# Side-chain edits in a minibinder against a phage tail assembly chaperone

The starting design was an 89-residue minibinder, modelled against a tail assembly chaperone from Caudoviricetes with its fourth strand lying along a strand of the target. All structures and binding outcomes described here came from computational prediction, and none was measured.

Target sequence: MTITQQYHRKPEPVEAVKISLENVEEVASWCGGNVFQDTKPSDPTDIRTAVVFPTLMGGVEAPLGFYLVKNAKGAFSKVSAAAFEQEYNVVELPPTEPIEPPVDEEMSSEPEFVEEEHVPAV

Starting binder sequence: NLANLYDRFQDEPKENEDGDIYINLFVQDKKTGRITMFRVYQENAVKQWDMVLRKLRNFLGKYKGPEALFRRAKKVLKRIKRIFEKIAQ

Here is the predicted structure of the unmutated complex.
């Protein structure tokens, strides 16, 4: 006797952005955080940039190149570029595929279906 | 505007890839909820305390009421300095 049933969790899309020098201030504004620039004592010329963002457990820093992810409940997390690109797909509008209009040059000069039904058009 | 100091996760030192030991101090603006971070390295806290305080004051100078924020943050930093001095022993 079986009293259990298998279920799939409903998919929940996320909002995400890959952090870069070009967008770091906008990302910080979007997530309620700030830009952090780290100047470490061992090499003060190696300045590293990150976004600091809020979570329920406190602040977290996400370096350049990470994705900052906002889930459906509005909670933020960070995901490395490799992990994000392996686990997520962009939600894209389908491309508007042009219905290929007859190619005026080819259709008018070489009526393949007439000549070809023996010539592969397919 | 006075920010909250949010230091729950600073009780444990962290280490970067170069072996520098540090603690992060988080500051949250009470009105906007925006969070920011000030990093304190062990080397600076033990050897260059006056520099740490100058950097903290400059960091907080962009908020309204920076002297009140500085006094609150300095109390937190004194606690962290004691932690770093114990580690250095």
């Amino acid at each position: 006797m079986t009293i259990t049933q298998q279920y799939h969790r409903k998919p929940e899309p996320v909002e995400a952005v890959k952090i870069s020098l070009e967008n770091v201030e906008e990302v910080a504004s979007w997530c309620g955080g700030n830009v952090f620039q780290d100047t470490k004592p061992s090499d003060p010329t190696d300045i590293r940039t990150a976004v600091v963002f809020p979570t329920l457990m406190g602040g977290v820093e996400a370096p350049l190149g990470f994705y900052l992810v906002k889930n459906a409940k509005g909670a933020f997390s960070k995901v490395s570029a490799a992990a994000f690109e392996q686990e997520y797909n962009v939600v894209e509008l389908p491309p508007t595929e042009p219905i290929e209009p007859p190619v005026d040059e080819e259709m008018s000069s070489e009526p393949e279906f007439v000549e070809e039904e023996h010539v592969p058009a397919v | 505007n006075l920010a909250n100091l949010y230091d729950r996760f600073q009780d444990e030192p962290k280490e970067n890839e170069d072996g520098d030991i540090y603690i992060n101090l988080f500051v949250q603006d009470k009105k906007t909820g925006r969070i920011t971070m000030f990093r304190v390295y062990q080397e600076n806290a033990v050897k260059q305390w006056d520099m740490v305080l100058r950097k903290l004051r400059n960091f907080l100078g962009k908020y309204k009421g920076p002297e009140a924020l500085f006094r609150r943050a300095k109390k937190v930093l004194k606690r962290i300095k004691r932690i770093f001095e114990k580690i250095a022993q």

On that fourth strand, binder Ile35 made backbone hydrogen bonds with target Gly32 and Asn34 and rested against target Val52, Phe53 and Pro54. Beside it, binder Arg34 met target Gly32 and Gly33, binder Thr36 touched target Asn34, and binder Met37 covered target Phe36 and Val52. Further along, binder Arg39 lay against target Phe36 and formed salt bridges with target Asp38 and Glu61, while binder Tyr41 hydrogen-bonded to target Asp38 and leaned on target Lys40 and Pro41.

From the third strand, binder Phe26 reached target Val52 and Gly59, and binder Asp20 met target Pro41 and Ser42. The binder's loop residues Glu17 and Asp18 paired with target Arg48 and Lys40, respectively, and its helical Glu43 touched target Pro41.

## E17Y/I35S

The model indicated that E17Y/I35S greatly weakened the interface, so the starting design remained the incumbent, the best design so far. Binder Tyr17 lost the salt bridge to target Arg48. Binder Ser35 kept the backbone pairing and touched target Pro54 but no longer reached target Val52 or Phe53, and binder Phe26 also left Val52. Either the lost charge pair or the lost nonpolar packing could have been responsible.

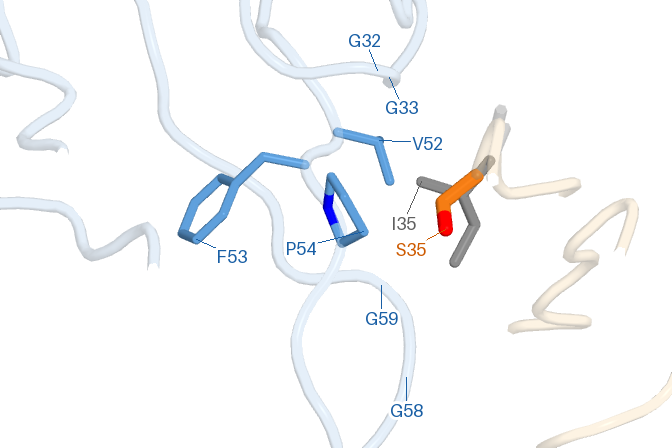
I35S near target Val52, Phe53 and Pro54, with the old side chain in gray, the new one in orange and target residues in blue. The close-ups each come from a single predicted structure, whose polar contacts are dashed; the text follows the consensus of the predictions, so the two can differ.

## I35E

When I35E was made, predicted binding fell steeply. The binder could not be placed reliably on the target, leaving no new contacts to interpret. A likely reason was the cost of burying a carboxylate where isoleucine had covered the nonpolar target residues Val52, Phe53 and Pro54.

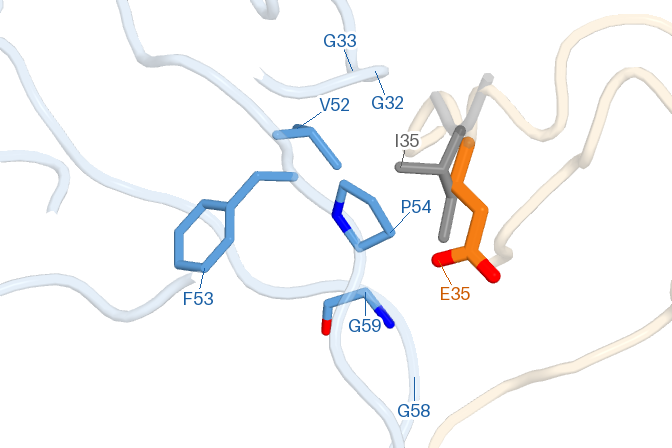
I35E laid onto the earlier design's pose, beside target Val52, Phe53 and Pro54.

## D18Y

The computed ranking placed D18Y below the incumbent. Binder Asp18 had formed a salt bridge with target Lys40, whereas the tyrosine lay against target Asp46 and Arg48 and hydrogen-bonded to both. These new contacts apparently did not repay the loss of the charge pair.

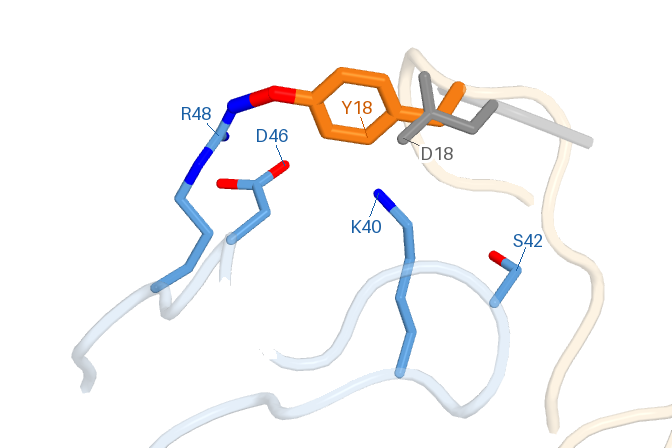
D18Y with target Lys40, Ser42, Asp46 and Arg48.

## Y63F

In the Y63F design, predicted binding was about as strong as in the incumbent. Binder position 63 sat in a loop, and neither residue there held a lasting contact with the target, which probably explained why removing the hydroxyl mattered so little. The edit was not carried forward.

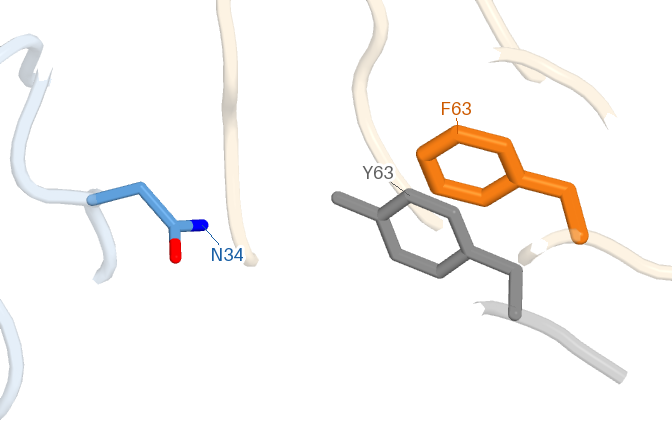
Y63F shown with target Asn34.

## I35H

For I35H, the computed verdict was a strongly destabilized complex. Binder His35 preserved the backbone hydrogen bonds to target Gly32 and Asn34 and still touched target Pro54, but it lost target Val52 and Phe53. Strand pairing alone thus seemed insufficient, and the flat, polar imidazole appeared a poor substitute for a branched hydrocarbon on this patch.

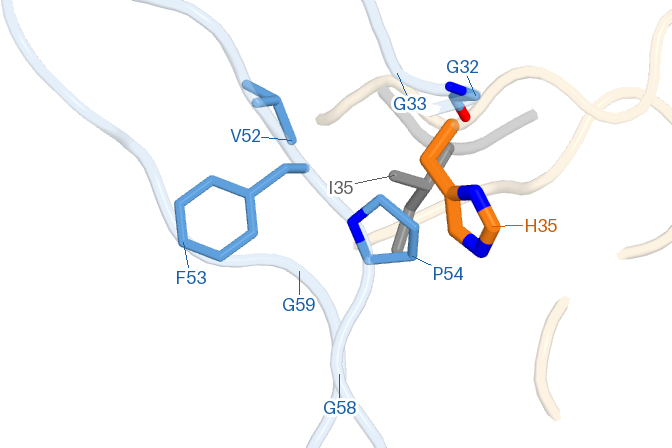
I35H among target Gly32, Val52, Phe53 and Pro54.

## R34Y/M37L

According to the model, R34Y/M37L weakened the interface severely. No dependable pose emerged. Binder Arg34 had touched target Gly32 and hydrogen-bonded to the backbone of target Gly33, a role that a rigid aromatic ring might fill poorly. Binder Met37, over target Phe36 and Val52, changed at the same time, so this design alone could not separate the two effects.

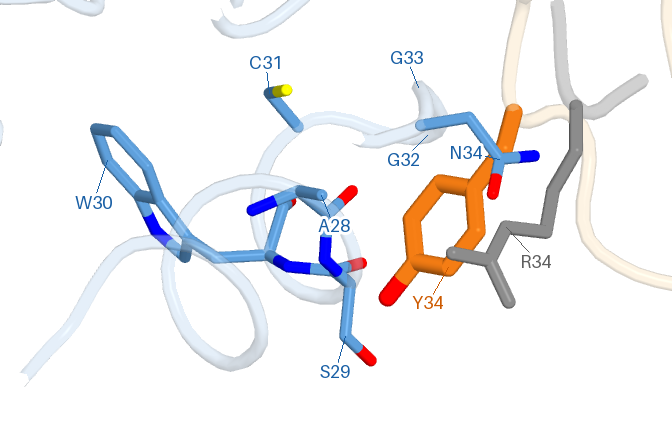
R34Y superimposed on the earlier design's pose, near target Ser29, Gly32, Gly33 and Asn34.

## N24R/T36Y

With N24R/T36Y, expected binding dropped sharply, and the binder's position became uncertain. Binder Asn24, on the third strand, had made no persistent target contact, while binder Thr36 had rested on target Asn34. A bulky ring might have crowded the paired strands, but the added arginine could also have contributed.

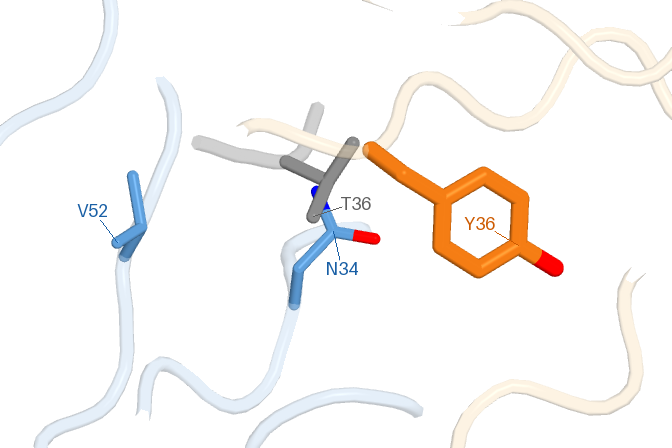
T36Y beside target Asn34 and Val52.

## T36F/Y41I

The prediction put T36F/Y41I far below the incumbent, without a trustworthy bound arrangement. The design again set a large ring at binder position 36, next to target Asn34. It also removed binder Tyr41, whose hydrogen bond to target Asp38 an isoleucine side chain could not reproduce. Neither edit could be blamed individually.

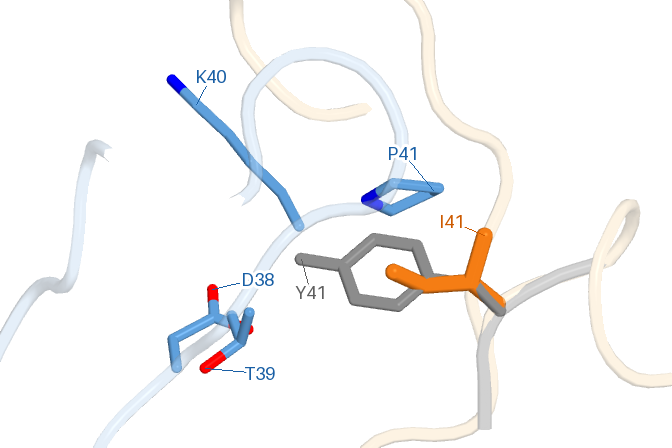
Y41I laid onto the earlier design's pose, with target Asp38, Thr39, Lys40 and Pro41.

## E17Q/Y41T

In the E17Q/Y41T design, modelled binding was much weaker than in the incumbent, and the complex had no well-defined geometry. Glutamine at binder position 17 lacked the charge that had paired with target Arg48, and threonine at binder position 41 lacked the ring that had lain against target Lys40 and Pro41. Either loss, or both, might have loosened this end of the interface.

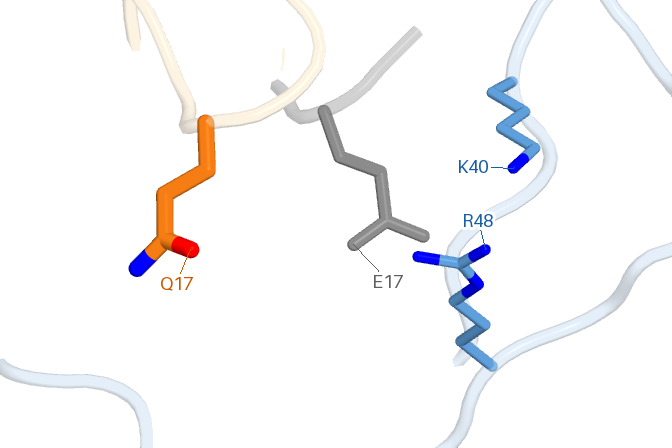
E17Q overlaid on the earlier design's pose, near target Lys40 and Arg48.

## T36D

T36D was predicted to stabilize binding, and this design became the incumbent. Binder Asp36 rested on target Asn34 just as threonine had, so the contacts did not explain the gain. A short acidic side chain may simply have suited the polar surroundings of that amide.

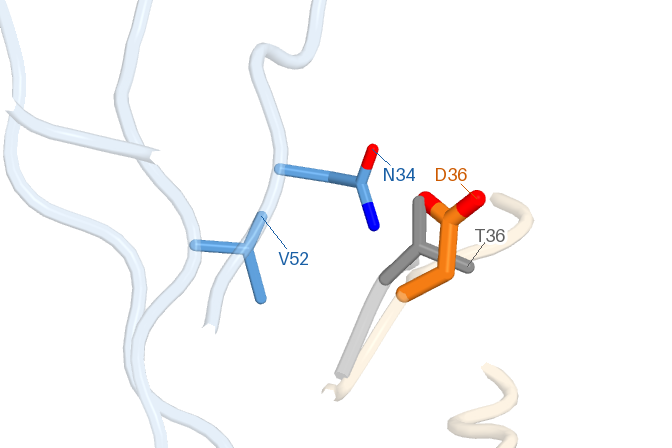
T36D next to target Asn34 and Val52.

## I35T

The model found that I35T, made with T36D in place, greatly weakened the interface. Binder Thr35 retained target Pro54 and the backbone pairing with target Gly32, but lost target Val52, Phe53 and the hydrogen bond to target Asn34. Binder Arg34 also let go of target Gly32 and Gly33. New hydrogen bonds from binder Arg8 and Asp20 to the backbone of target Met57 and Ser42, respectively, evidently did not compensate. Threonine shares isoleucine's branching, which suggested that nonpolar bulk was the missing property.

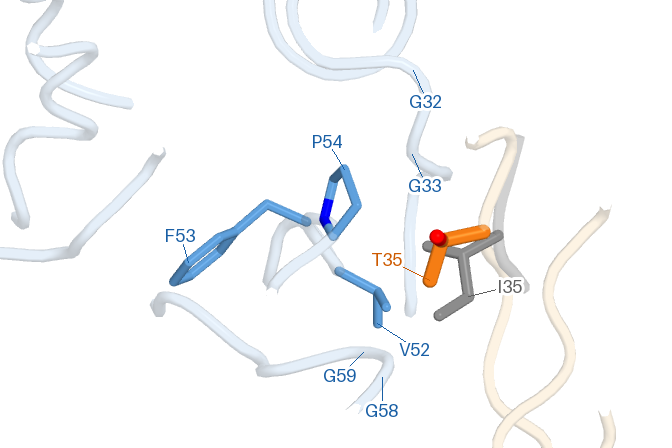
I35T with target Gly32, Gly33, Val52, Phe53 and Pro54.

## Q28L/R39V

Introducing Q28L/R39V sent predicted binding far down. Binder Gln28 had only grazed target Pro54, and leucine made no stable contact in its place. Binder Val39 still touched target Phe36 but gave up the salt bridges to target Asp38 and Glu61, and binder Glu17 parted from target Arg48. The lost charge pairs seemed the likelier cause, although the edits were not tested separately.

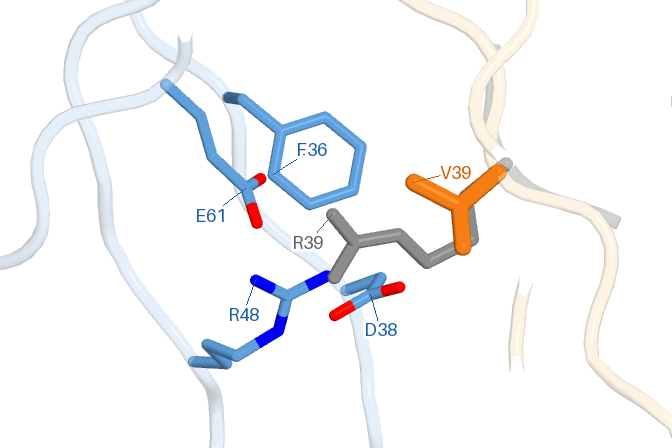
R39V among target Phe36, Asp38, Arg48 and Glu61.

## R8V/V46L

The computed ranking set R8V/V46L far above the incumbent, and both edits were carried forward alongside T36D. Neither binder position 8, on the first strand, nor binder position 46, in the first helix, held a steady target contact before or after. The one contact gained was between binder Phe9 and target Gly58. Valine favors strands and leucine favors helices, so the pair may have steadied the binder's own fold, but the contacts explained little and neither edit could take sole credit.

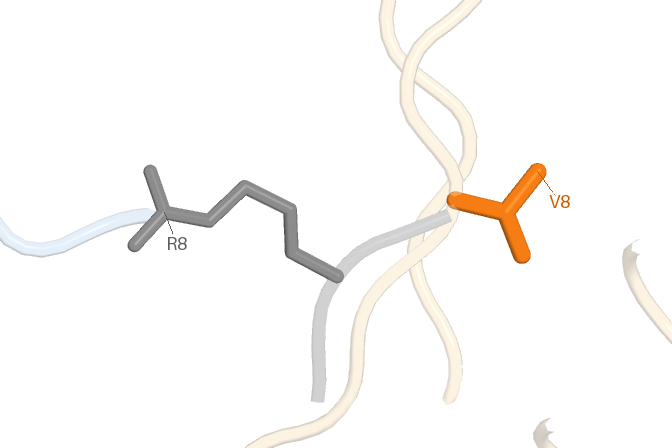
R8V with the old binder laid onto the new pose and no target residue close enough to be drawn.

## D20L/R39T

In the D20L/R39T design, the predicted association was far weaker than in the new incumbent. Binder Leu20 stayed against target Pro41 but lost the hydrogen bond to target Ser42. Binder Thr39 engaged target Arg48 in place of target Phe36, Asp38 and Glu61.

The salt bridges of binder Glu17 and Asp18 also disappeared, with Glu17 now near the like charge of target Asp46, and binder Arg34 slipped off target Gly32. Contacts gained by binder Tyr22 with target Arg48 and by binder Asn24 with target Glu61 apparently could not offset the disrupted charge pairing.

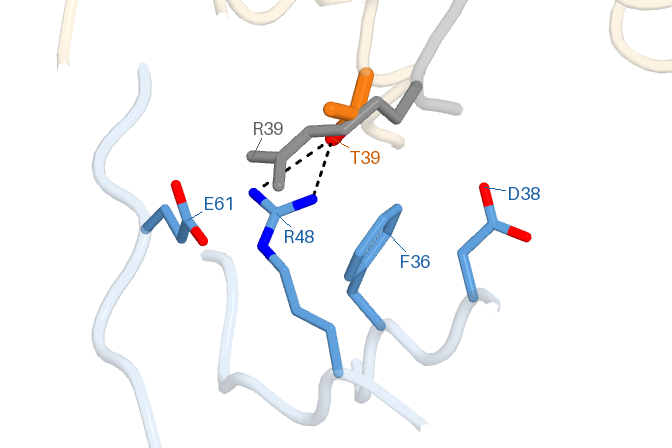
R39T with target Phe36, Asp38, Arg48 and Glu61.

## F26S/D36S

The computed verdict on F26S/D36S was that it destabilized binding. Both serines exchanged packing for hydrogen bonds, binder Ser26 with the backbone of target Gly59 and binder Ser36 with target Asn34. Binder Ile35 meanwhile shifted from target Val52 toward target Gly58 and Gly59. That shift, the missing ring or the missing charge could each have contributed.

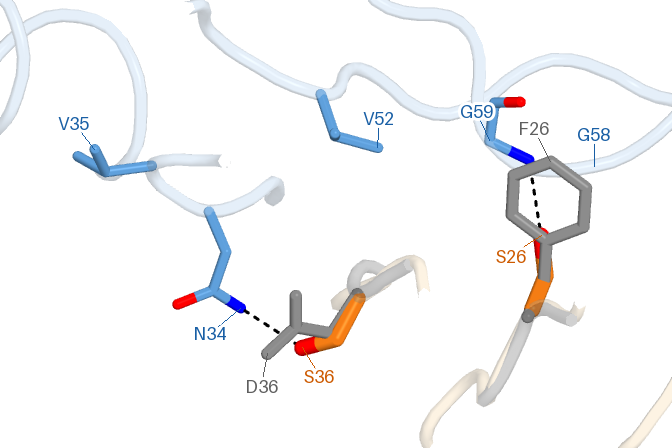
F26S/D36S near target Asn34, Val52, Gly58 and Gly59.

## D36H

The model indicated that D36H weakened the interface. Binder His36 still lay against target Asn34, but neighboring binder Ile35 lost a hydrogen bond to that residue and traded target Val52 for Gly58. Binder Met37 gained a backbone hydrogen bond to target Asn34, while binder Asp18 lost its bond to target Ser42. As in the preceding design, removing Asp36 coincided with Ile35 leaving Val52, suggesting that the aspartate helped to seat the strand.

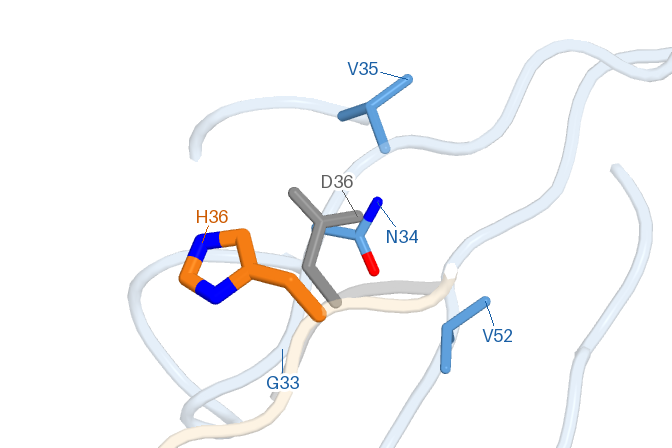
D36H beside target Gly33, Asn34, Val35 and Val52.

## M37L/W49L

When M37L/W49L was made, predicted binding stayed about the same, and the incumbent was retained. Binder Leu37 still covered target Phe36 and Val52, losing only methionine's contact with target Glu61. Binder position 49, in the second helix, had no lasting target contact with either residue. This tolerance of leucine pointed to R34Y as the likelier liability in R34Y/M37L, although the two designs had different backgrounds.

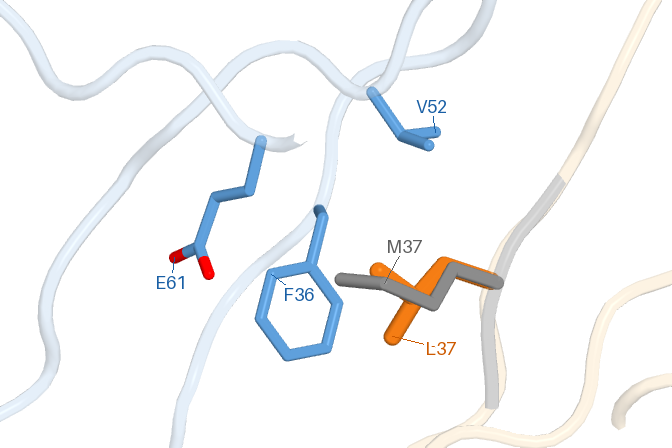
M37L with target Phe36, Val52 and Glu61.

## M37E/L77I

The prediction ranked M37E/L77I far below the incumbent and yielded no reliable placement. Glutamate at binder position 37 would have brought a negative charge onto nonpolar target Phe36 and Val52, close to acidic target Glu61. This seemed more damaging than the conservative edit at binder Leu77, a third-helix residue without steady target contact, though neither was isolated.

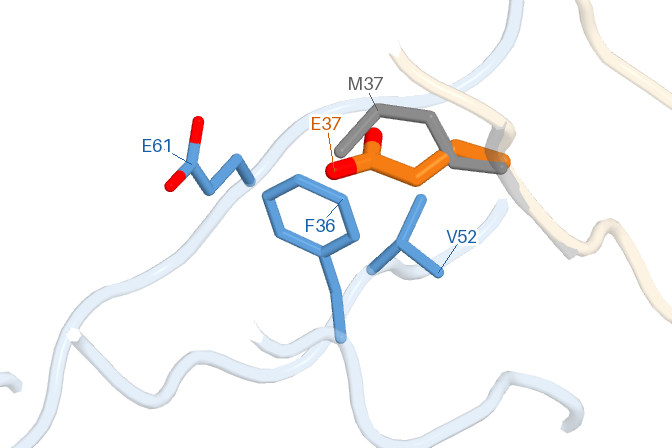
M37E laid onto the earlier design's pose, beside target Phe36, Val52 and Glu61.

## The resulting binder and the target's preferences

The best design overall carried R8V/T36D/V46L. It ranked far above the start in predicted binding, and its interface was modelled with confidence.

Final binder sequence: NLANLYDVFQDEPKENEDGDIYINLFVQDKKTGRIDMFRVYQENALKQWDMVLRKLRNFLGKYKGPEALFRRAKKVLKRIKRIFEKIAQ

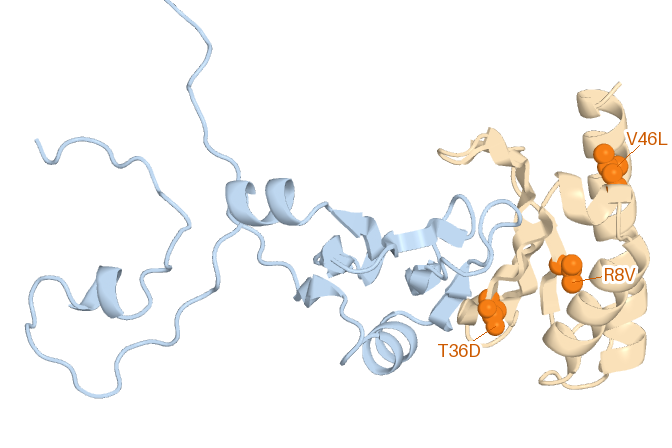
The whole final complex, with the target in pale blue, the binder in pale orange and the side chains that differ from the start as orange spheres.

The predictions favored a binder strand paired with the backbone of target Gly32 and Asn34 and bearing nonpolar side chains at binder positions 35 and 37. Ile35, against target Val52, Phe53 and Pro54, had the clearest support, since glutamate, histidine and threonine each incurred a large penalty alone. Binder position 37 accepted methionine or leucine over target Phe36 and Val52, whereas the design with glutamate there fared poorly. Between them, binder position 36 favored aspartate over threonine or histidine, and designs with tyrosine or phenylalanine there ranked far lower.

Around this core, the predictions favored complementary charges, with binder Arg39 facing target Asp38 and Glu61, and binder Glu17 and Asp18 facing target Arg48 and Lys40. They also favored keeping binder Tyr41 and Asp20 at the target's Pro41 loop, binder Arg34 at target Gly32 and Gly33, and binder Phe26 at target Gly59. Except for Asp18, these preferences rested on paired edits, as did the benefit of binder Val8 and Leu46 outside the contact surface. The changes to avoid, on this computed evidence, were polar side chains on the nonpolar patch, large rings beside target Asn34, and the exchange of salt bridges for neutral contacts.